# Mutating a minibinder against a DUF4440 domain-containing protein

The target is a DUF4440 domain-containing protein from Bacteroidota: MKKLFVLSILFLFIFSSCRMQDQENQMEIWKNEVMRTEFDFAEMARTEGIAKAFEAFAANDAVLSRNNALVIGKEGIRNFYEKRDLTNVSLEWKPDFIQIAASGDLAYTYGKYTYAAIDSAGISTSSNGIFHTVWKRQVDGSWKYVWD

Starting binder: MPPLTPEEERLARAVRRVARQQGEAEQADEDAEKVIEAIRRAGSSSPEDYREAVQEFAQGLDFR

Folding the sequences together gives this model.
């Protein structure tokens, strides 16, 4: 009787510890997924262009907030960038903060960006700022931004 | 904008603090408003999961 009772208590403790470890492992996996997504997004912007990256990583219903205007949806974001000359513009960033909701389907990132441009006379300008991005896990498991 | 919940107010304050720390004090209110609007648009989980997520984001920012 006492041995069976002690075994039951030990199973409860082991079961609880396994669940806590699984949750911590799962959170770390999700954080790494979002971190990789941010890296791929920034890398595509650098190597393939800002316009392509911002369309590719946008959710279908994404909202881009620019100059007191909202650019709605993947098509709207593509059209927004097609109207701009970005050939001598660079945008680089890295997240300083990544947090994943316990649900695993919502994430928040922020960090610093550097914007640089070169005009037709070869004069360079640059500026810095902070980005805030909300990410939503898609039905296929990938992360897309719903706000940037 | 609908009134902020206590959790949303905490997150908004944290966002403003980050903006001020980074020298962007004039953008702090706009940044906070944008973040709340974005999370509200994205949050389709149960009301409890939404509240918990917002609280987790605010808490994470407070440790920066």
């Amino acid at each position: 009787m006492k041995k069976l009772f002690v075994l039951s208590i030990l199973f409860l403790f082991i079961f609880s510890s396994c669940r806590m470890q699984d949750q911590e492992n799962q959170m770390e996996i999700w954080k790494n997924e979002v971190m990789r997504t941010e890296f791929d997004f920034a890398e595509m912007a650098r190597t393939e262009g800002i316009a392509k990256a911002f369309e590719a990583f946008a959710a279908n219903d994404a909202v881009l907030s620019r100059n007191n205007a909202l650019v709605i949806g993947k098509e709207g974001i593509r059209n927004f960038y097609e109207k701009r000359d970005l050939t001598n513009v660079s945008l680089e960033w890295k997240p300083d903060f990544i947090q994943i909701a316990a649900s695993g389907d919502l994430a928040y990132t922020y960090g610093k960006y550097t914007y640089a441009a070169i005009d037709s006379a070869g004069i360079s300008t640059s500026s810095n700022g902070i980005f805030h991005t909300v990410w939503k896990r898609q039905v296929d498991g990938s992360w897309k931004y719903v706000w940037d | 904008m609908p009134p902020l919940t206590p959790e949303e107010e905490r997150l908004a304050r944290a966002v403003r603090r980050v903006a001020r720390q980074q020298g962007e004090a004039e953008q702090a209110d706009e940044d906070a408003e944008k973040v709340i609007e974005a999370i509200r648009r994205a949050g389709s989980s149960s009301p409890e999961d939404y509240r918990e997520a917002v609280q987790e984001f605010a808490q994470g920012l407070d440790f920066r």

All structures and binding effects here are predicted by computation, not measured in a lab.

## Step 1: Asp31Gln and Leu61Ile

It seems that Asp31Gln and Leu61Ile, placed in the starting binder, are unfavorable to predicted binding. Asp31 in helix 2 originally rests on target His132, and Leu61 in helix 3 on target Phe97 and Tyr108. The variant cannot be placed reliably, and neither mutation can be blamed alone.

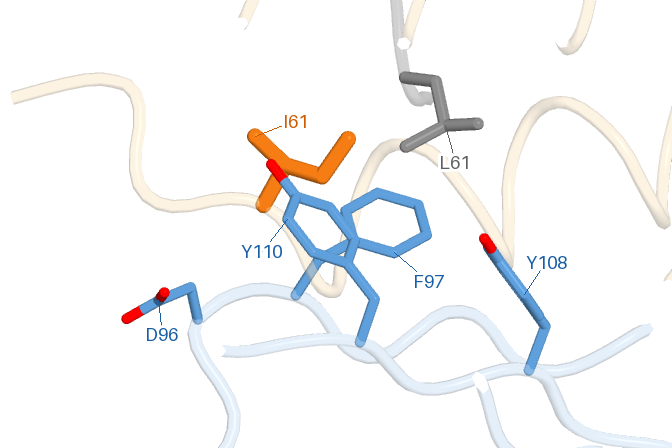
Leu61Ile overlaid on the earlier pose near target Phe97 and Tyr108, with the old side chain gray, the new one orange and target residues blue. The close-ups each come from a single predicted structure, whose polar contacts are dashed; a bond that most other predictions lack is treated as absent in the text.

## Step 2: Arg41Ser

Benchmarked against the running best, still the starting binder, Arg41Ser ranks far lower for predicted binding. Arg41 in helix 2 lies against target Val63. Serine may be too short to replace that contact, though the variant's position is uncertain.

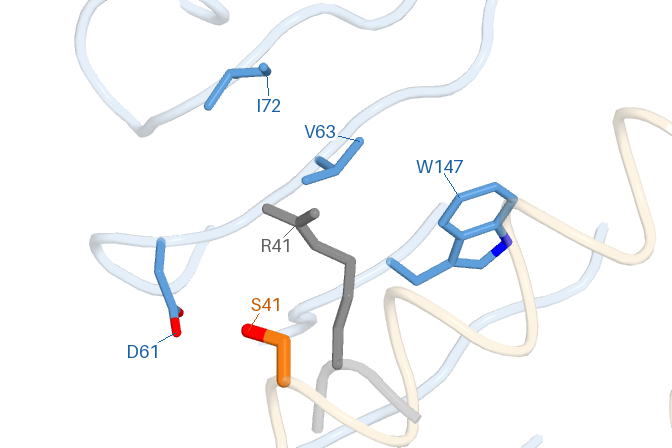
Arg41Ser beside target Asp61 and Val63.

## Step 3: Glu52Lys

With Glu52Lys, predicted binding weakens. Glu52 in helix 3 has no consistent target partner, and the variant has no dependable binding mode, so contacts don't explain the cost of this charge reversal.

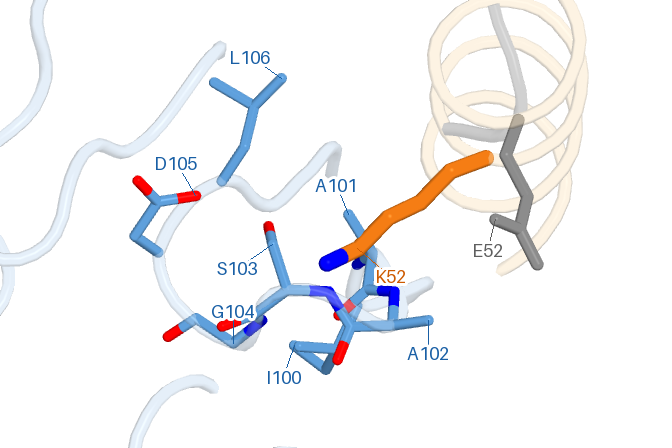
Glu52Lys overlaid on the earlier pose near target Ala102 and Asp105.

## Step 4: Glu24Gln and Arg64Glu

Glu24Gln and Arg64Glu together seem favorable to predicted binding, and both enter the running best. In a binder loop, Glu24 sits against target Ile130, whereas Gln24 only grazes that area.

At the binder's C-terminus, Glu64 gives up arginine's contact and backbone hydrogen bond with target Asp96, keeps target Phe97 and adds target Tyr110. Elsewhere, binder Phe57 gains target Ile100, while binder Lys34 loses target Trp147. This step alone cannot apportion the credit.

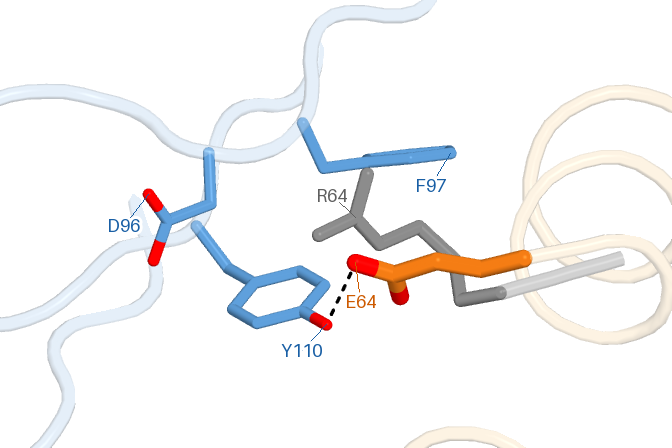
Arg64Glu with target Asp96, Phe97 and Tyr110.

## Step 5: Glu37Tyr

Against the running best, Glu37Tyr ranks higher for predicted binding and is kept. Both side chains at this helix 2 position touch target Trp147, but an aromatic ring probably suits the indole better than a carboxylate does. That tryptophan also regains contact with binder Lys34 and loses it with binder Arg41.

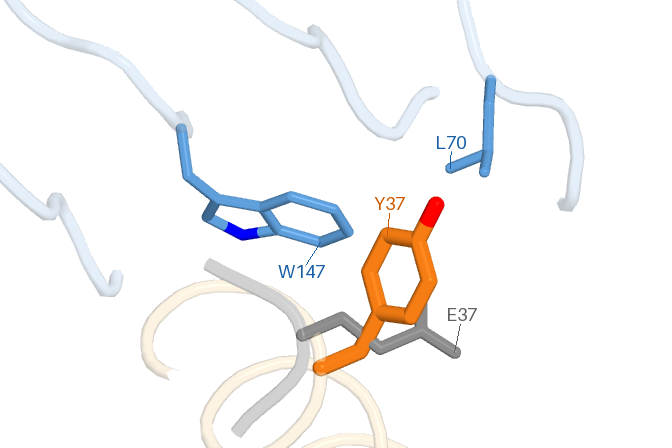
Glu37Tyr beside target Leu70 and Trp147.

## Step 6: Arg41Glu

With Arg41Glu, predicted binding weakens sharply. In the running best, Arg41 touches target Val63 and hydrogen-bonds to the backbone of target Asp61. Glutamate cannot donate that bond and may be repelled by the aspartate, although there is no trustworthy model of the variant complex to check.

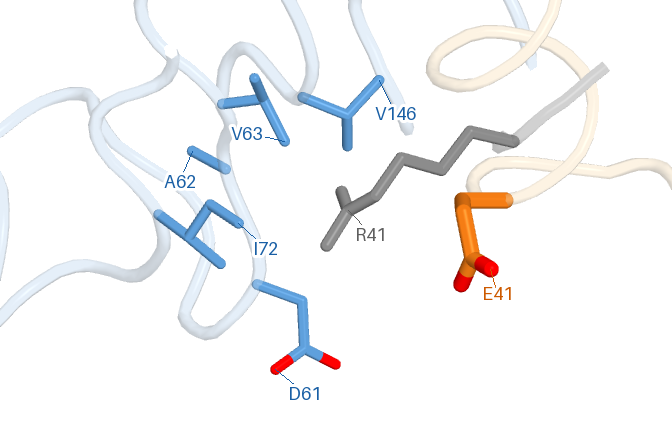
Arg41Glu near target Asp61, Ala62 and Val63.

## Step 7: Ala38Trp and Gly60Ser

It seems that Ala38Trp and Gly60Ser, added to the running best, are strongly unfavorable to predicted binding. In helix 2, Trp38 keeps alanine's contact with target Trp147 and adds target Val63. In helix 3, Ser60 settles against target Phe97 and Gln99, which glycine only brushes, and hydrogen-bonds to the latter. Binder Glu56 also reaches that glutamine.

These extra contacts don't explain the loss. Crowding by the bulky tryptophan is one possibility.

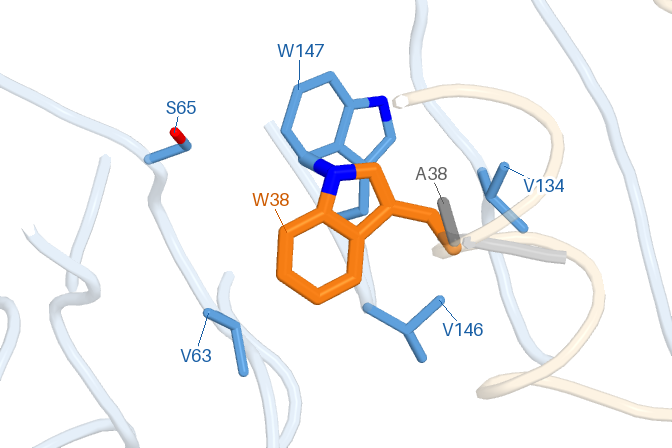
Ala38Trp among target Val63, Val134 and Trp147.

## Step 8: Gln22Leu and Glu56Tyr

Compared with the running best, the variant with Gln22Leu and Glu56Tyr ranks far lower for predicted binding. Gln22 in helix 1 touches target Ile130, and Glu56 in helix 3 hydrogen-bonds to the backbone of target Ala102. Losing that bond could matter, but the variant's placement is unresolved and neither mutation is tested alone.

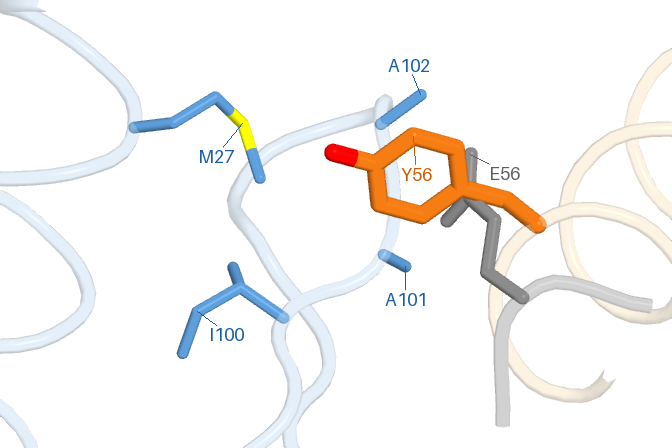
Glu56Tyr near target Ile100, Ala101 and Ala102.

## Step 9: Glu30Thr and Phe57Val

With Glu30Thr and Phe57Val, predicted binding falls steeply. Phe57 in helix 3 spans target Gln99, Ile100, Leu106, Ala107 and Tyr108, while valine retains only Gln99 and Tyr108, although binder Ile39 picks up Leu106. Thr30 in helix 2 loses just a glancing contact with target Asn68, so the missing ring is the likelier cause.

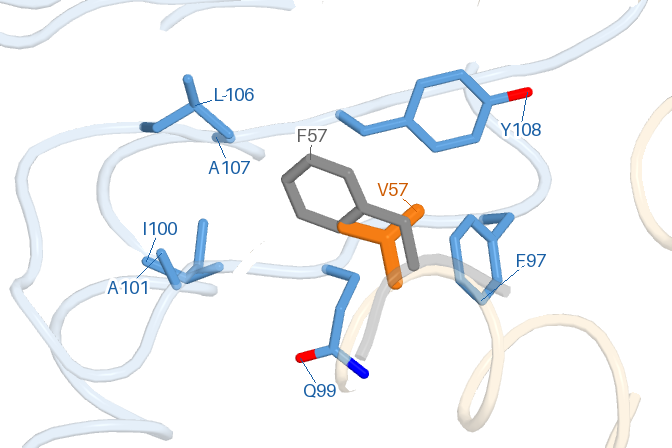
Phe57Val with target Gln99, Leu106 and Tyr108.

## Step 10: Ala38Lys

Placed in the running best, Ala38Lys appears highly unfavorable to predicted binding. Alanine's methyl group sits against target Trp147, and the lysine variant finds no convincing pose. A long, charged side chain probably fits poorly at this close, nonpolar contact.

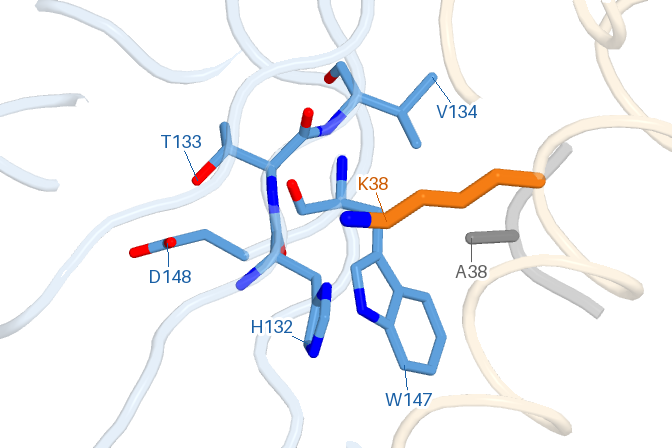
Ala38Lys overlaid on the earlier pose near target Val134 and Trp147.

## Step 11: Tyr37Phe and Ala38Leu

Benchmarked against the running best, the Tyr37Phe and Ala38Leu variant ranks much lower for predicted binding. Both original residues touch target Trp147. Leu38 still does, but Phe37 has no stable target contact. Leucine's bulk may displace the neighboring ring, or the lost hydroxyl may matter.

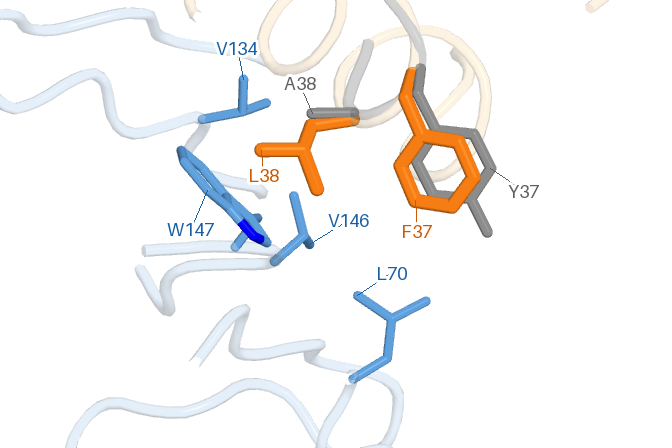
Tyr37Phe and Ala38Leu near target Leu70, Val134 and Trp147.

## Step 12: Phe57Tyr

With Phe57Tyr, binding is predicted to weaken greatly. Phenylalanine fits against a largely nonpolar patch that includes target Leu106, Ala107 and Tyr108, and the variant cannot be positioned with confidence. The added hydroxyl may lack either room or a hydrogen-bond partner.

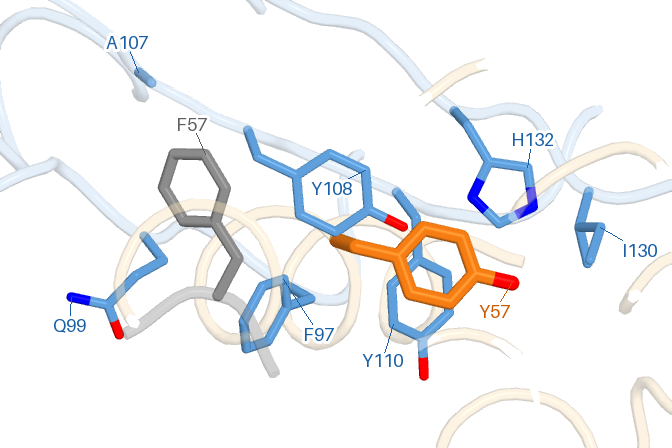
Phe57Tyr overlaid on the earlier pose near target Gln99, Ala107 and Tyr108.

## Step 13: Gln24Glu

It seems that Gln24Glu is favorable to predicted binding, and this reversion joins the running best. Glutamine skims target Asn128, Gly129 and Ile130, whereas glutamate restores fuller contact with Ile130. This suggests that Arg64Glu drives the gain in step 4, though the binder has since acquired Tyr37.

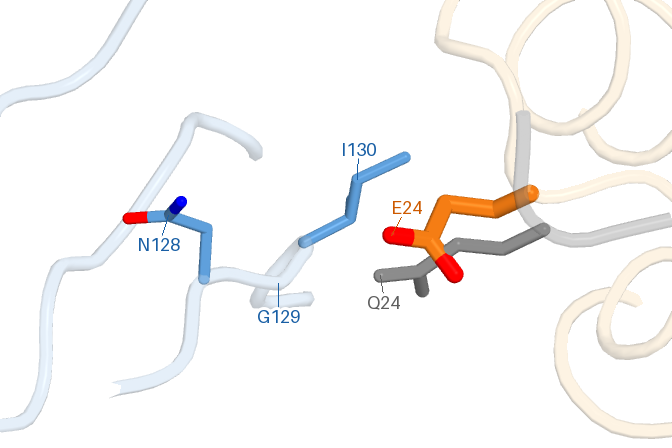
Gln24Glu beside target Asn128, Gly129 and Ile130.

## Step 14: Gln22Phe and Leu61Ile

Set against the running best, the variant with Gln22Phe and Leu61Ile ranks higher for predicted binding, and both are carried forward. Where Gln22 touches target Ile130, Phe22 also reaches target Asp96, Tyr110, Gly111 and Lys112. Ile61 keeps target Phe97 and Tyr110 but loses Tyr108.

The ring's broad coverage of the target's strands plausibly explains the gain, but neither mutation is isolated.

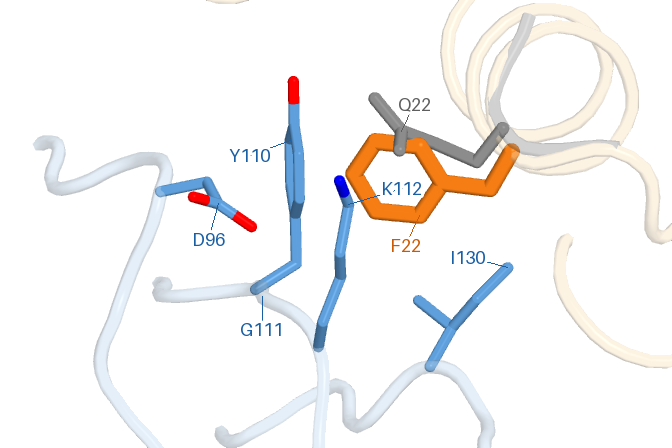
Gln22Phe among target Tyr110, Lys112 and Ile130.

## Step 15: Ala38Lys and Ala53Phe

With Ala38Lys and Ala53Phe, predicted binding drops sharply, leaving no reliable pose. Ala38 normally meets target Trp147, while Ala53 in helix 3 lightly brushes target Ala101 and Leu106. Given step 10, lysine could account for the whole loss, so this says little about Phe53.

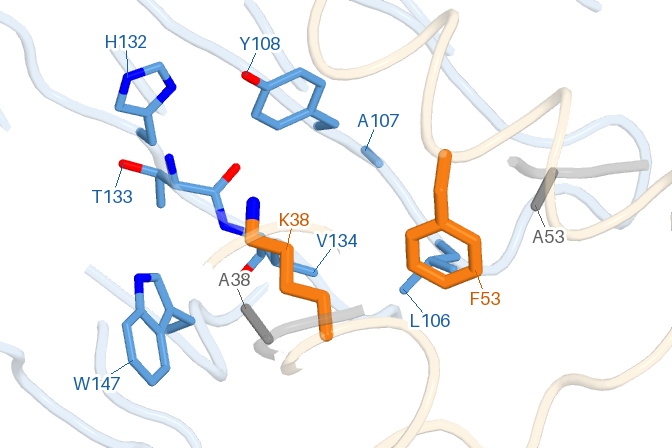
Ala38Lys and Ala53Phe overlaid on the earlier pose near target Leu106, Val134 and Trp147.

## Step 16: Val35Ile

Val35Ile seems inconsequential for predicted binding and is not kept. Either side chain in this helix 2 position lies against target Tyr108 and His132. Binder Ile61 gains target Tyr108, while binder Phe22 loses target Gly111. The site apparently tolerates an extra carbon without rewarding it.

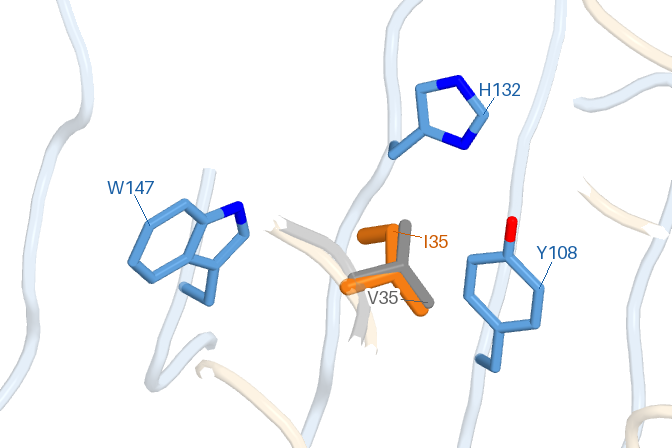
Val35Ile beside target Tyr108 and His132.

## Step 17: Val35Glu

Relative to the running best, Val35Glu ranks far lower for predicted binding. The variant has no well-defined placement, but burying a carboxylate where valine meets target Tyr108 and His132 would probably carry a heavy desolvation cost.

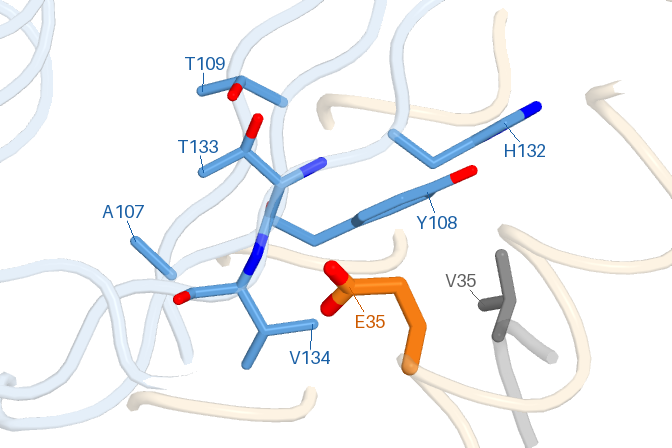
Val35Glu overlaid on the earlier pose near target Tyr108, His132 and Val134.

## Step 18: Glu30Val

With Glu30Val, predicted binding holds steady, and the running best is unchanged. Glu30 only grazes target Asn68 and valine has no lasting contact, which suggests a peripheral position.

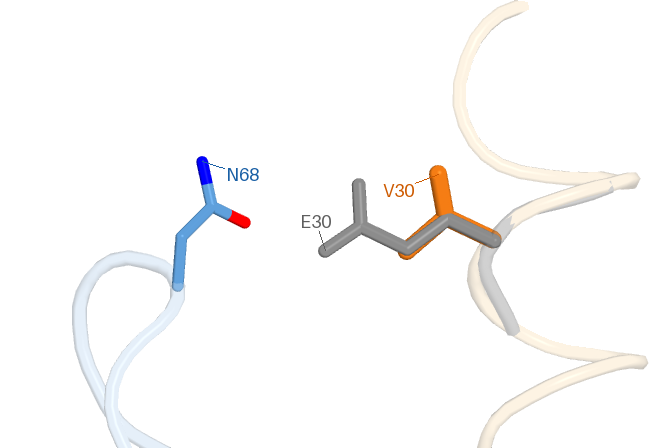
Glu30Val near target Asn68.

## The overall best design

The design from step 14 ranks far above the start for predicted binding and has a confidently modelled interface. It carries Gln22Phe, Glu37Tyr, Leu61Ile and Arg64Glu.

Final binder: MPPLTPEEERLARAVRRVARQFGEAEQADEDAEKVIYAIRRAGSSSPEDYREAVQEFAQGIDFE

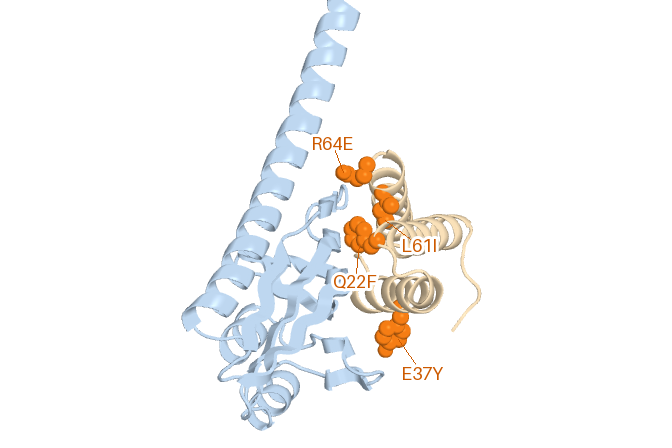
The final complex, with the target pale blue, the binder pale orange and side chains that differ from the start as orange spheres.

## What this target wants from a binder

The predictions favor closely fitted aromatic and nonpolar side chains across the target's strands. Binder Phe57 covers the patch around target Leu106 and Tyr108, and valine or isoleucine at binder position 35 meets target Tyr108 and His132. Target Trp147 is best served by binder Tyr37 beside a small Ala38. Binder Phe22 and Ile61, favored as a pair, both reach target Tyr110.

Among polar binder residues, the predictions favor Arg41 by target Asp61 and Val63, Glu24 on target Ile130 and probably Glu64 on target Phe97. The final model also has hydrogen bonds from binder Asp31, Lys34 and Glu56 to target His132, Ser65 and the Ala102 backbone, respectively.

On the binder, the predictions argue against glutamate at 35, serine or glutamate at 41, lysine at 52 and tyrosine at 57. Valine at 57 and bulk at 38 also look risky, although of those mutations only Ala38Lys is tested alone.